The starting design is a 75-residue minibinder that sets its three strands against the helices and loops of a Viridibacillus protein, the restriction system protein Mrr-like N-terminal domain-containing protein.

Target: MSKEQYHAGNSLTLRLRKSDEGIMRWAGAQSEIGDSIRFLIEQEIQRNGFKDLSLEIKNKRPILPTSTDIEPNLLAYLYNRNEPVAINDAYEEMRELFEITEDEARITVRDGQEPQWKNNVRWASQQLNIKNFIRKDSQYGYWEISEDGKVYYEKTQNNITMQKEVAHKPI

Starting design: MEIIDYVVAYRKRLPDGRVRPVATVLEAPEDESDEEIVRRAEALVARDGGVVVRVRTLDPDPRVLYLNPDARRLV

Computed backbone of the complex, before any changes:
């Protein structure tokens, strides 16, 4: 349904996200934040009228790393750990390696039941399993690189430098 | 000489203007300077149409060589 009508006495609300550190710091610097916000909005109206700025944000919405992007990084992580790692720790490491922001982390699948970035990591792990790069005898809830995974990783690193665009990223 | 694995996190601009987070591994000898590693990371990422966000070692207790968190924002 379109939309809300706004009247005098109504509030405009912005729930701050963890990724909004800049907004938080800016807000803390304002002695009268309501006045500052009015100033910014009136300035925007003066410049662009009633342009729907949310459409600009949709056109700039982040794309998450794909399972293909994640797969070689997950393999590298498991290789460097060279021990059983808890699956949740591997998820958090992939988020950290890719610098996934809070806004990116809020993108979900399955009607909000799961963050999409975690789903993409799971798909990457399934590819490693299909290739036999994850040990099949791992304790439940853990991943560990297999011997085949180690051989593959070492061969890939010997044959590829970051300066070569030889049609493939490390796999 | 020991080879050290680094992870280069970057943002890649796609032809439609959207930005995709990417990470890739960069290897260097242990005696290569941090400045040279960062320069190599920037060159690699620029060829892929991106901007570097962070370069760090790939281990459980990583050492960060470079950080530009502003590059994570959609622009």
């Amino acid at each position: 349904m379109s939309k809300e009508q706004y009247h005098a006495g109504n509030s405009l609300t912005l729930r701050l996200r963890k990724s909004d550190e800049g907004i938080m710091r800016w807000a803390g610097a304002q002695s009268e934040i309501g006045d500052s916000i009015r100033f910014l909005i009136e300035q925007e109206i003066q410049r662009n009228g009633f342009k729907d700025l949310s459409l600009e944000i949709k056109n700039k919405r982040p794309i998450l790393p794909t399972s293909t992007d994640i797969e070689p990084n997950l393999l590298a992580y498991l290789y460097n750990r060279n021990e059983p790692v808890a699956i949740n720790d591997a998820y958090e490491e992939m988020r950290e390696l890719f610098e996934i922001t809070e806004d990116e982390a809020r993108i979900t699948v399955r009607d909000g039941q799961e963050p999409q970035w975690k789903n993409n990591v799971r798909w990457a792990s399934q590819q490693l399993n299909i290739k036999n790069f994850i040990r099949k005898d791992s304790q439940y809830g853990y991943w560990e690189i297999s011997e085949d995974g180690k051989v593959y990783y070492e061969k890939t690193q010997n044959n590829i430098t970051m300066q070569k665009e030889v049609a493939h990223k490390p796999i | 000489m020991e080879i050290i694995d680094y992870v280069v996190a970057y943002r890649k601009r796609l032809p439609d203007g959207r930005v995709r987070p990417v990470a890739t591994v960069l290897e260097a000898p242990e005696d290569e300077s941090d400045e040279e590693i960062v320069r190599r990371a920037e060159a690699l990422v620029a060829r892929d149409g991106g901007v570097v966000v962070r370069v760090r070692t790939l281990d459980p207790d990583p050492r960060v060589l470079y950080l530009n968190p502003d590059a994570r924002r959609l622009v």

The binder's nonpolar side chains meet target I63, L97 and F98, while its arginines pair with nearby acidic residues. All structures and binding outcomes here are computed predictions, not measurements. Each variant changes one binder residue in the baseline, the best design so far.

## R56P

Q: Binder R56 forms salt bridges with target E93 and E96. Is the predicted effect of R56P on affinity positive, negative, or null?

A: Strongly negative, with no reliable bound arrangement. Proline removes the positive charge and probably also distorts the third strand.

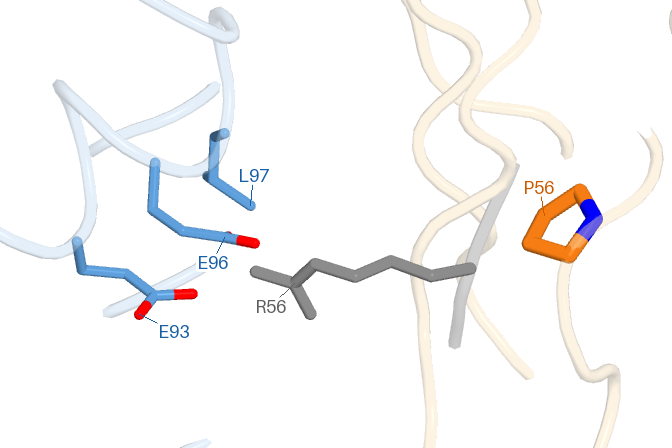
R56P is overlaid on the baseline pose near E93, E96 and L97, with the old side chain gray, the new one orange and target residues blue. Here and below, any dashes link polar atoms that lie close in one sampled model; a bond that most other predictions lack is treated as absent in the text.

## A23E

Q: Binder A23 touches target F98, and its backbone hydrogen-bonds to N73. Is A23E predicted to improve on the baseline?

A: No, a large step backward, leaving the binder's placement uncertain. Glutamate likely brings too much bulk and charge beside the aromatic ring.

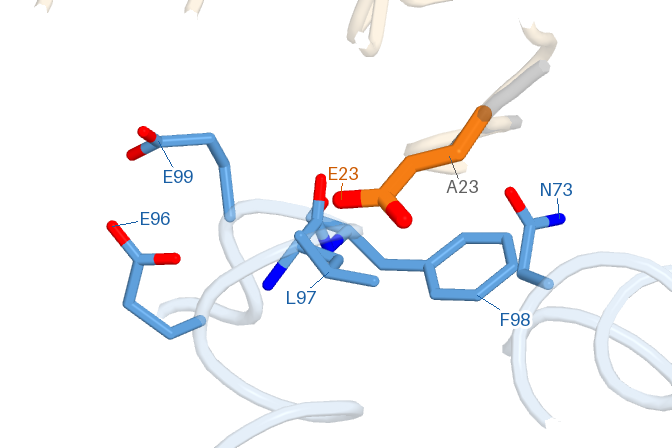
A23E is overlaid on the baseline pose near target N73 and F98.

## P21S

Q: Binder P21 nestles against target L64, P65 and I100. Is the design expected to bind worse after P21S?

A: Yes, far worse, and no convincing complex emerges. This nonpolar patch probably suits proline's rigid ring better than a flexible, polar serine.

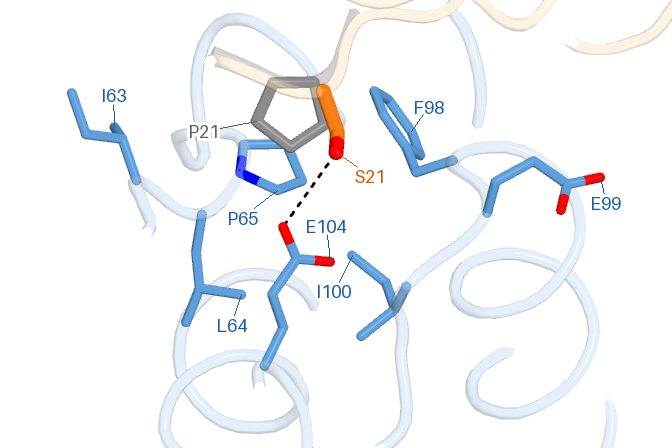
P21S is shown with target L64, P65 and I100.

## L74E

Q: Binder L74, in a loop, has no lasting target contact. Is L74E likely to make the binder stickier?

A: No, it is predicted to be much less sticky, with no dependable docking. Target contacts do not explain this loss.

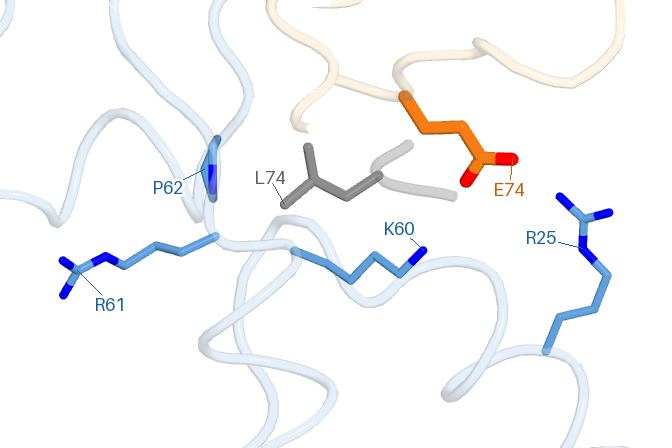
L74E is overlaid on the baseline pose near target K60, R61 and P62.

## L58Q

Q: Binder loop residue L58 rests on target A76, N80 and L97. Does L58Q retain, exceed, or fall short of the baseline's predicted binding?

A: It falls far short, and the binder cannot be placed reliably. A polar amide is probably a poor partner for A76 and L97.

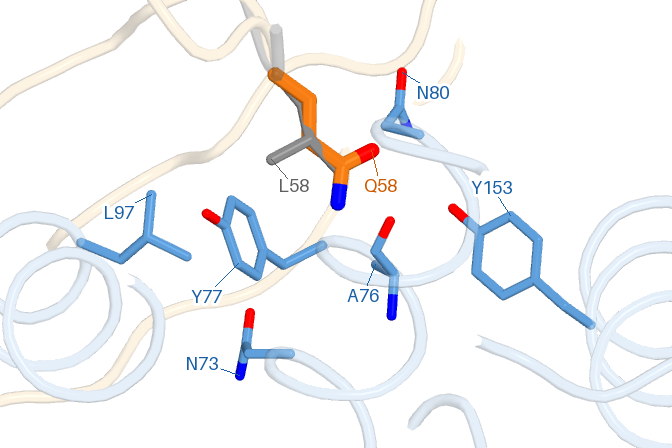
L58Q is overlaid on the baseline pose near target A76, N80 and L97.

## V7N

Q: Binder V7, on the first strand, touches target L97. Is the computed effect of V7N on affinity positive, negative, or null?

A: Strongly negative, without a trustworthy bound structure. Asparagine's amide may fit badly beside L97 or unsettle the strand.

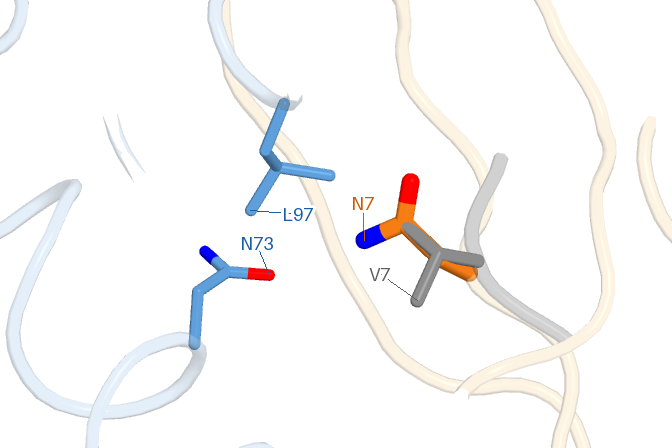
V7N is shown with target N73 and L97.

## L74S

Q: Binder L74 makes no consistent contact with the target. Is L74S a predicted improvement on the baseline?

A: No, a large step backward, with no clear binding position. Since both polar replacements fare badly, leucine may support the binder's own fold.

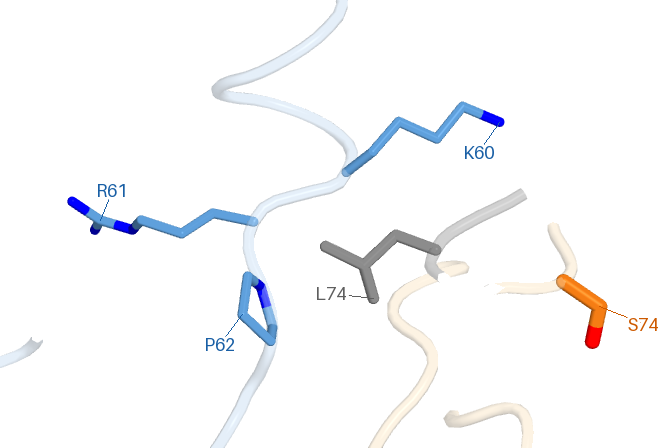
L74S is overlaid on the baseline pose near target K60, R61 and P62.

## E27F

Q: Binder E27, on the second strand, lies against target Q157. Is the design expected to bind worse after E27F?

A: No, far better, and this variant becomes the baseline. F27 contacts target Y153, T156, Q157 and I160, although binder R72 leaves target T101. The ring probably covers this helix face better than a carboxylate can.

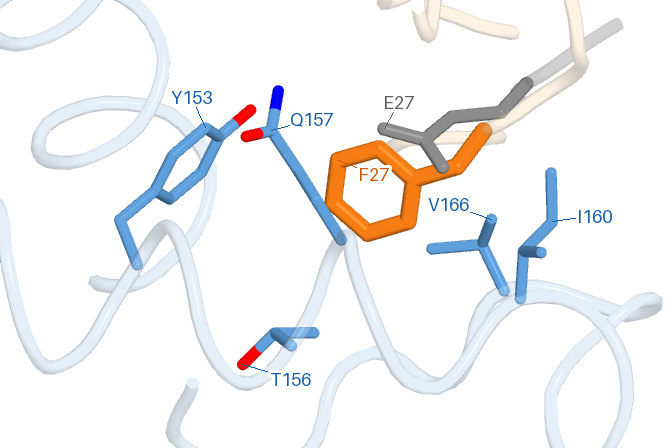
E27F is shown with target Y153, T156, Q157 and I160.

## A23M

Q: Binder A23 sits on the second strand, against target N73 and F98. Is A23M likely to make the binder stickier?

A: No, it is predicted to be less sticky. M23 keeps the backbone hydrogen bond and presses against target N73, L97 and F98. Binder A9 and R72 also gain contacts, but R11 loses its hydrogen bond to target F98's backbone. The added bulk may shift the binder unfavorably.

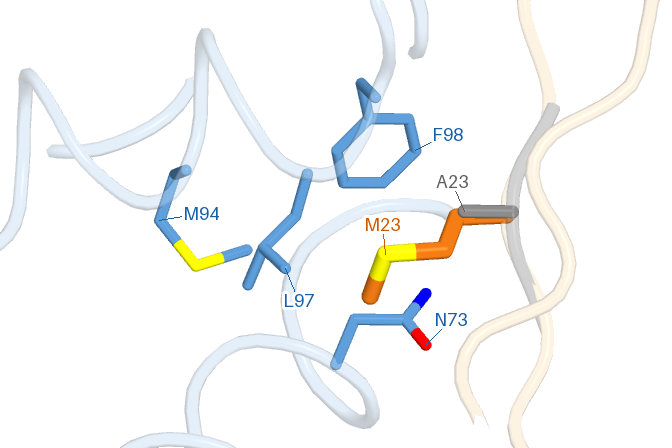
A23M is shown with target N73, L97 and F98.

## L44V

Q: Binder L44, in the first helix, has no persistent target contact in this baseline. Does L44V retain, exceed, or fall short of the baseline's modelled binding?

A: It roughly retains it and is not carried forward. Valine also stays off the target, which likely explains the tie.

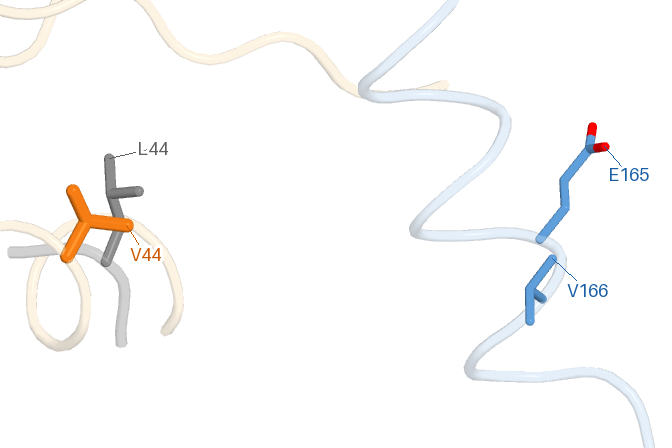
L44V is shown with target E165 and V166.

## F27W

Q: Binder F27 covers target Y153, T156, Q157 and I160. Is the predicted effect of F27W on affinity positive, negative, or null?

A: About null, so F27 stays. Tryptophan keeps those contacts and adds a hydrogen bond to Y153, suggesting that aromatic packing already supplies the benefit.

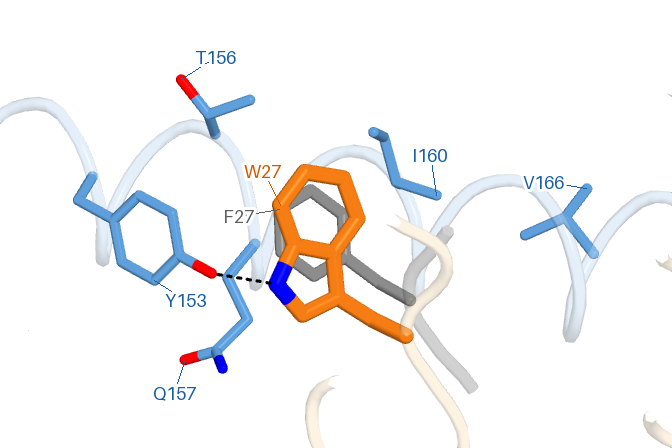
F27W is shown with target Y153, T156, Q157 and I160.

## V22M

Q: Binder V22, on the second strand, only grazes target F98. Is V22M predicted to improve on the baseline?

A: Yes, an improvement, and it joins the baseline. M22 lies against target D69 and binder R20 gains contact with target P65, while binder R11 loses its hydrogen bond to target F98's backbone. Methionine's longer reach probably extends the packing.

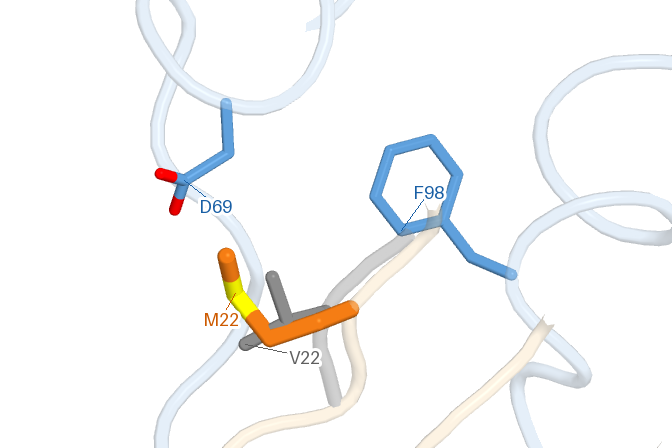
V22M is shown with target D69 and F98.

## R72P

Q: Binder R72, in the second helix, forms a salt bridge with target E99. Is the design expected to bind worse after R72P?

A: No, about the same, and R72 stays. Proline makes no regular target contact. Binder R11 trades its salt bridge with target E104 for the bond to F98's backbone, and binder V53 leaves E99. The R72 bridge appears dispensable.

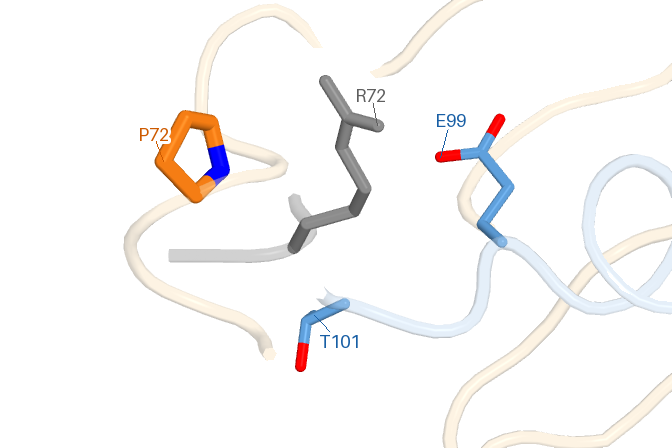
R72P is shown with target E99 and T101.

## V7S

Q: Binder V7 still leans on target L97. Is V7S likely to make the binder stickier?

A: Yes, it is predicted to be stickier and becomes the baseline. S7 only brushes L97, so contacts do not explain the gain. Asparagine's poor result, though on an earlier baseline, suggests that size or shape matters more here than polarity.

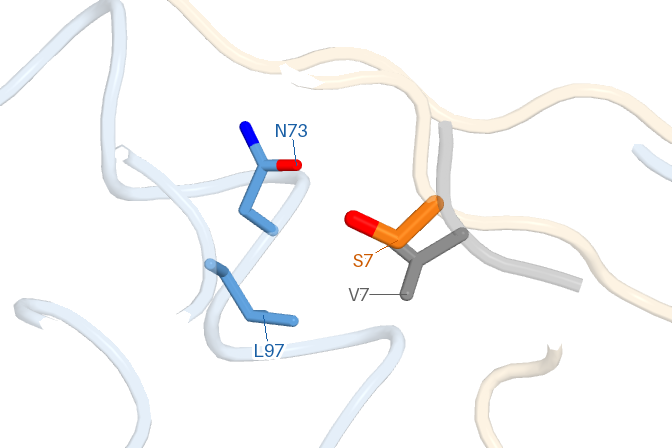
V7S is shown with target N73 and L97.

## R54L

Q: Binder R54, on the third strand, hydrogen-bonds to the backbone of target E96 and L97 and forms a salt bridge with E99. Does R54L retain, exceed, or fall short of the baseline's predicted binding?

A: It falls far short, with no credible docked arrangement. Leucine's side chain can form neither kind of bond, which probably accounts for the loss.

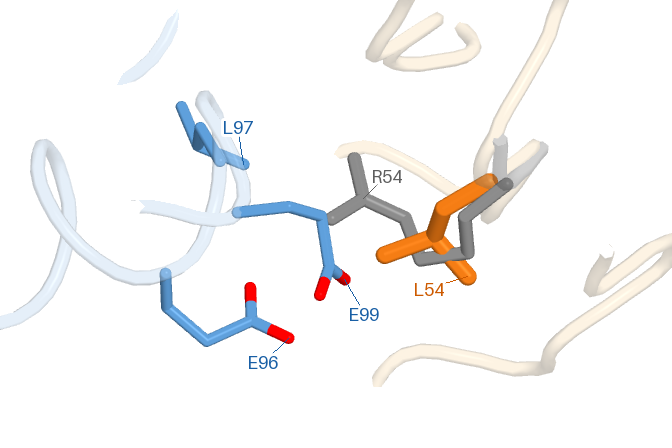
R54L is overlaid on the baseline pose near target E96, L97 and E99.

## E32D

Q: Binder loop residue E32 forms a salt bridge with target K164. Is the computed effect of E32D on affinity positive, negative, or null?

A: Essentially null, so E32 stays. The shorter aspartate loses the bridge, suggesting that it contributes little.

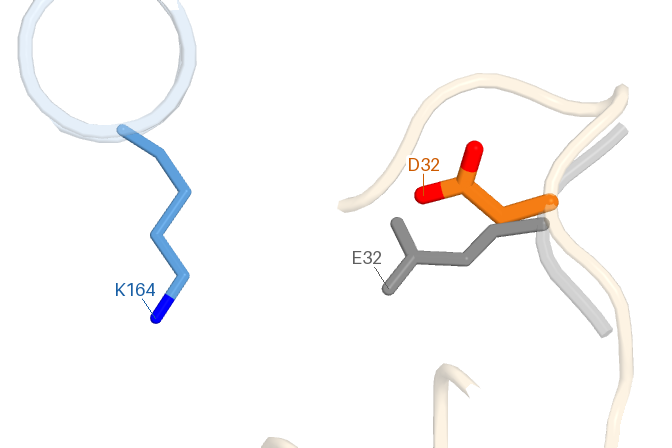
E32D is shown with target K164.

## The best design and what the target wants

The best design is V7S+V22M+E27F, predicted to bind far better than the start, with a confidently modelled interface.

Its sequence: MEIIDYSVAYRKRLPDGRVRPMATVLFAPEDESDEEIVRRAEALVARDGGVVVRVRTLDPDPRVLYLNPDARRLV

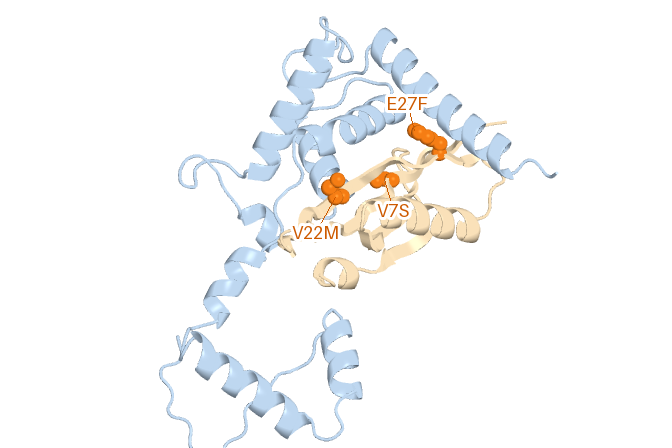
The whole complex shows the target in pale blue and the binder in pale orange, with the V7S+V22M+E27F side chains as orange spheres.

The predictions favor an aromatic ring at binder position 27, against the target helix bearing Y153 and I160, with phenylalanine and tryptophan about equal. They also favor methionine at 22 and a small serine at 7. Binder P21 and L58 supply nonpolar packing, and compact A23 suits the space beside target F98. Binder R54 and R56 offer positive charge to the acidic stretch of target E93, E96 and E99, whereas the salt bridges from binder E32 and R72 appear optional.

On the binder, the predictions disfavor bulk at 23, asparagine at 7, proline at 56, leucine at 54, and polar replacements for P21, L58 or L74, even though L74 has no lasting contact with the target.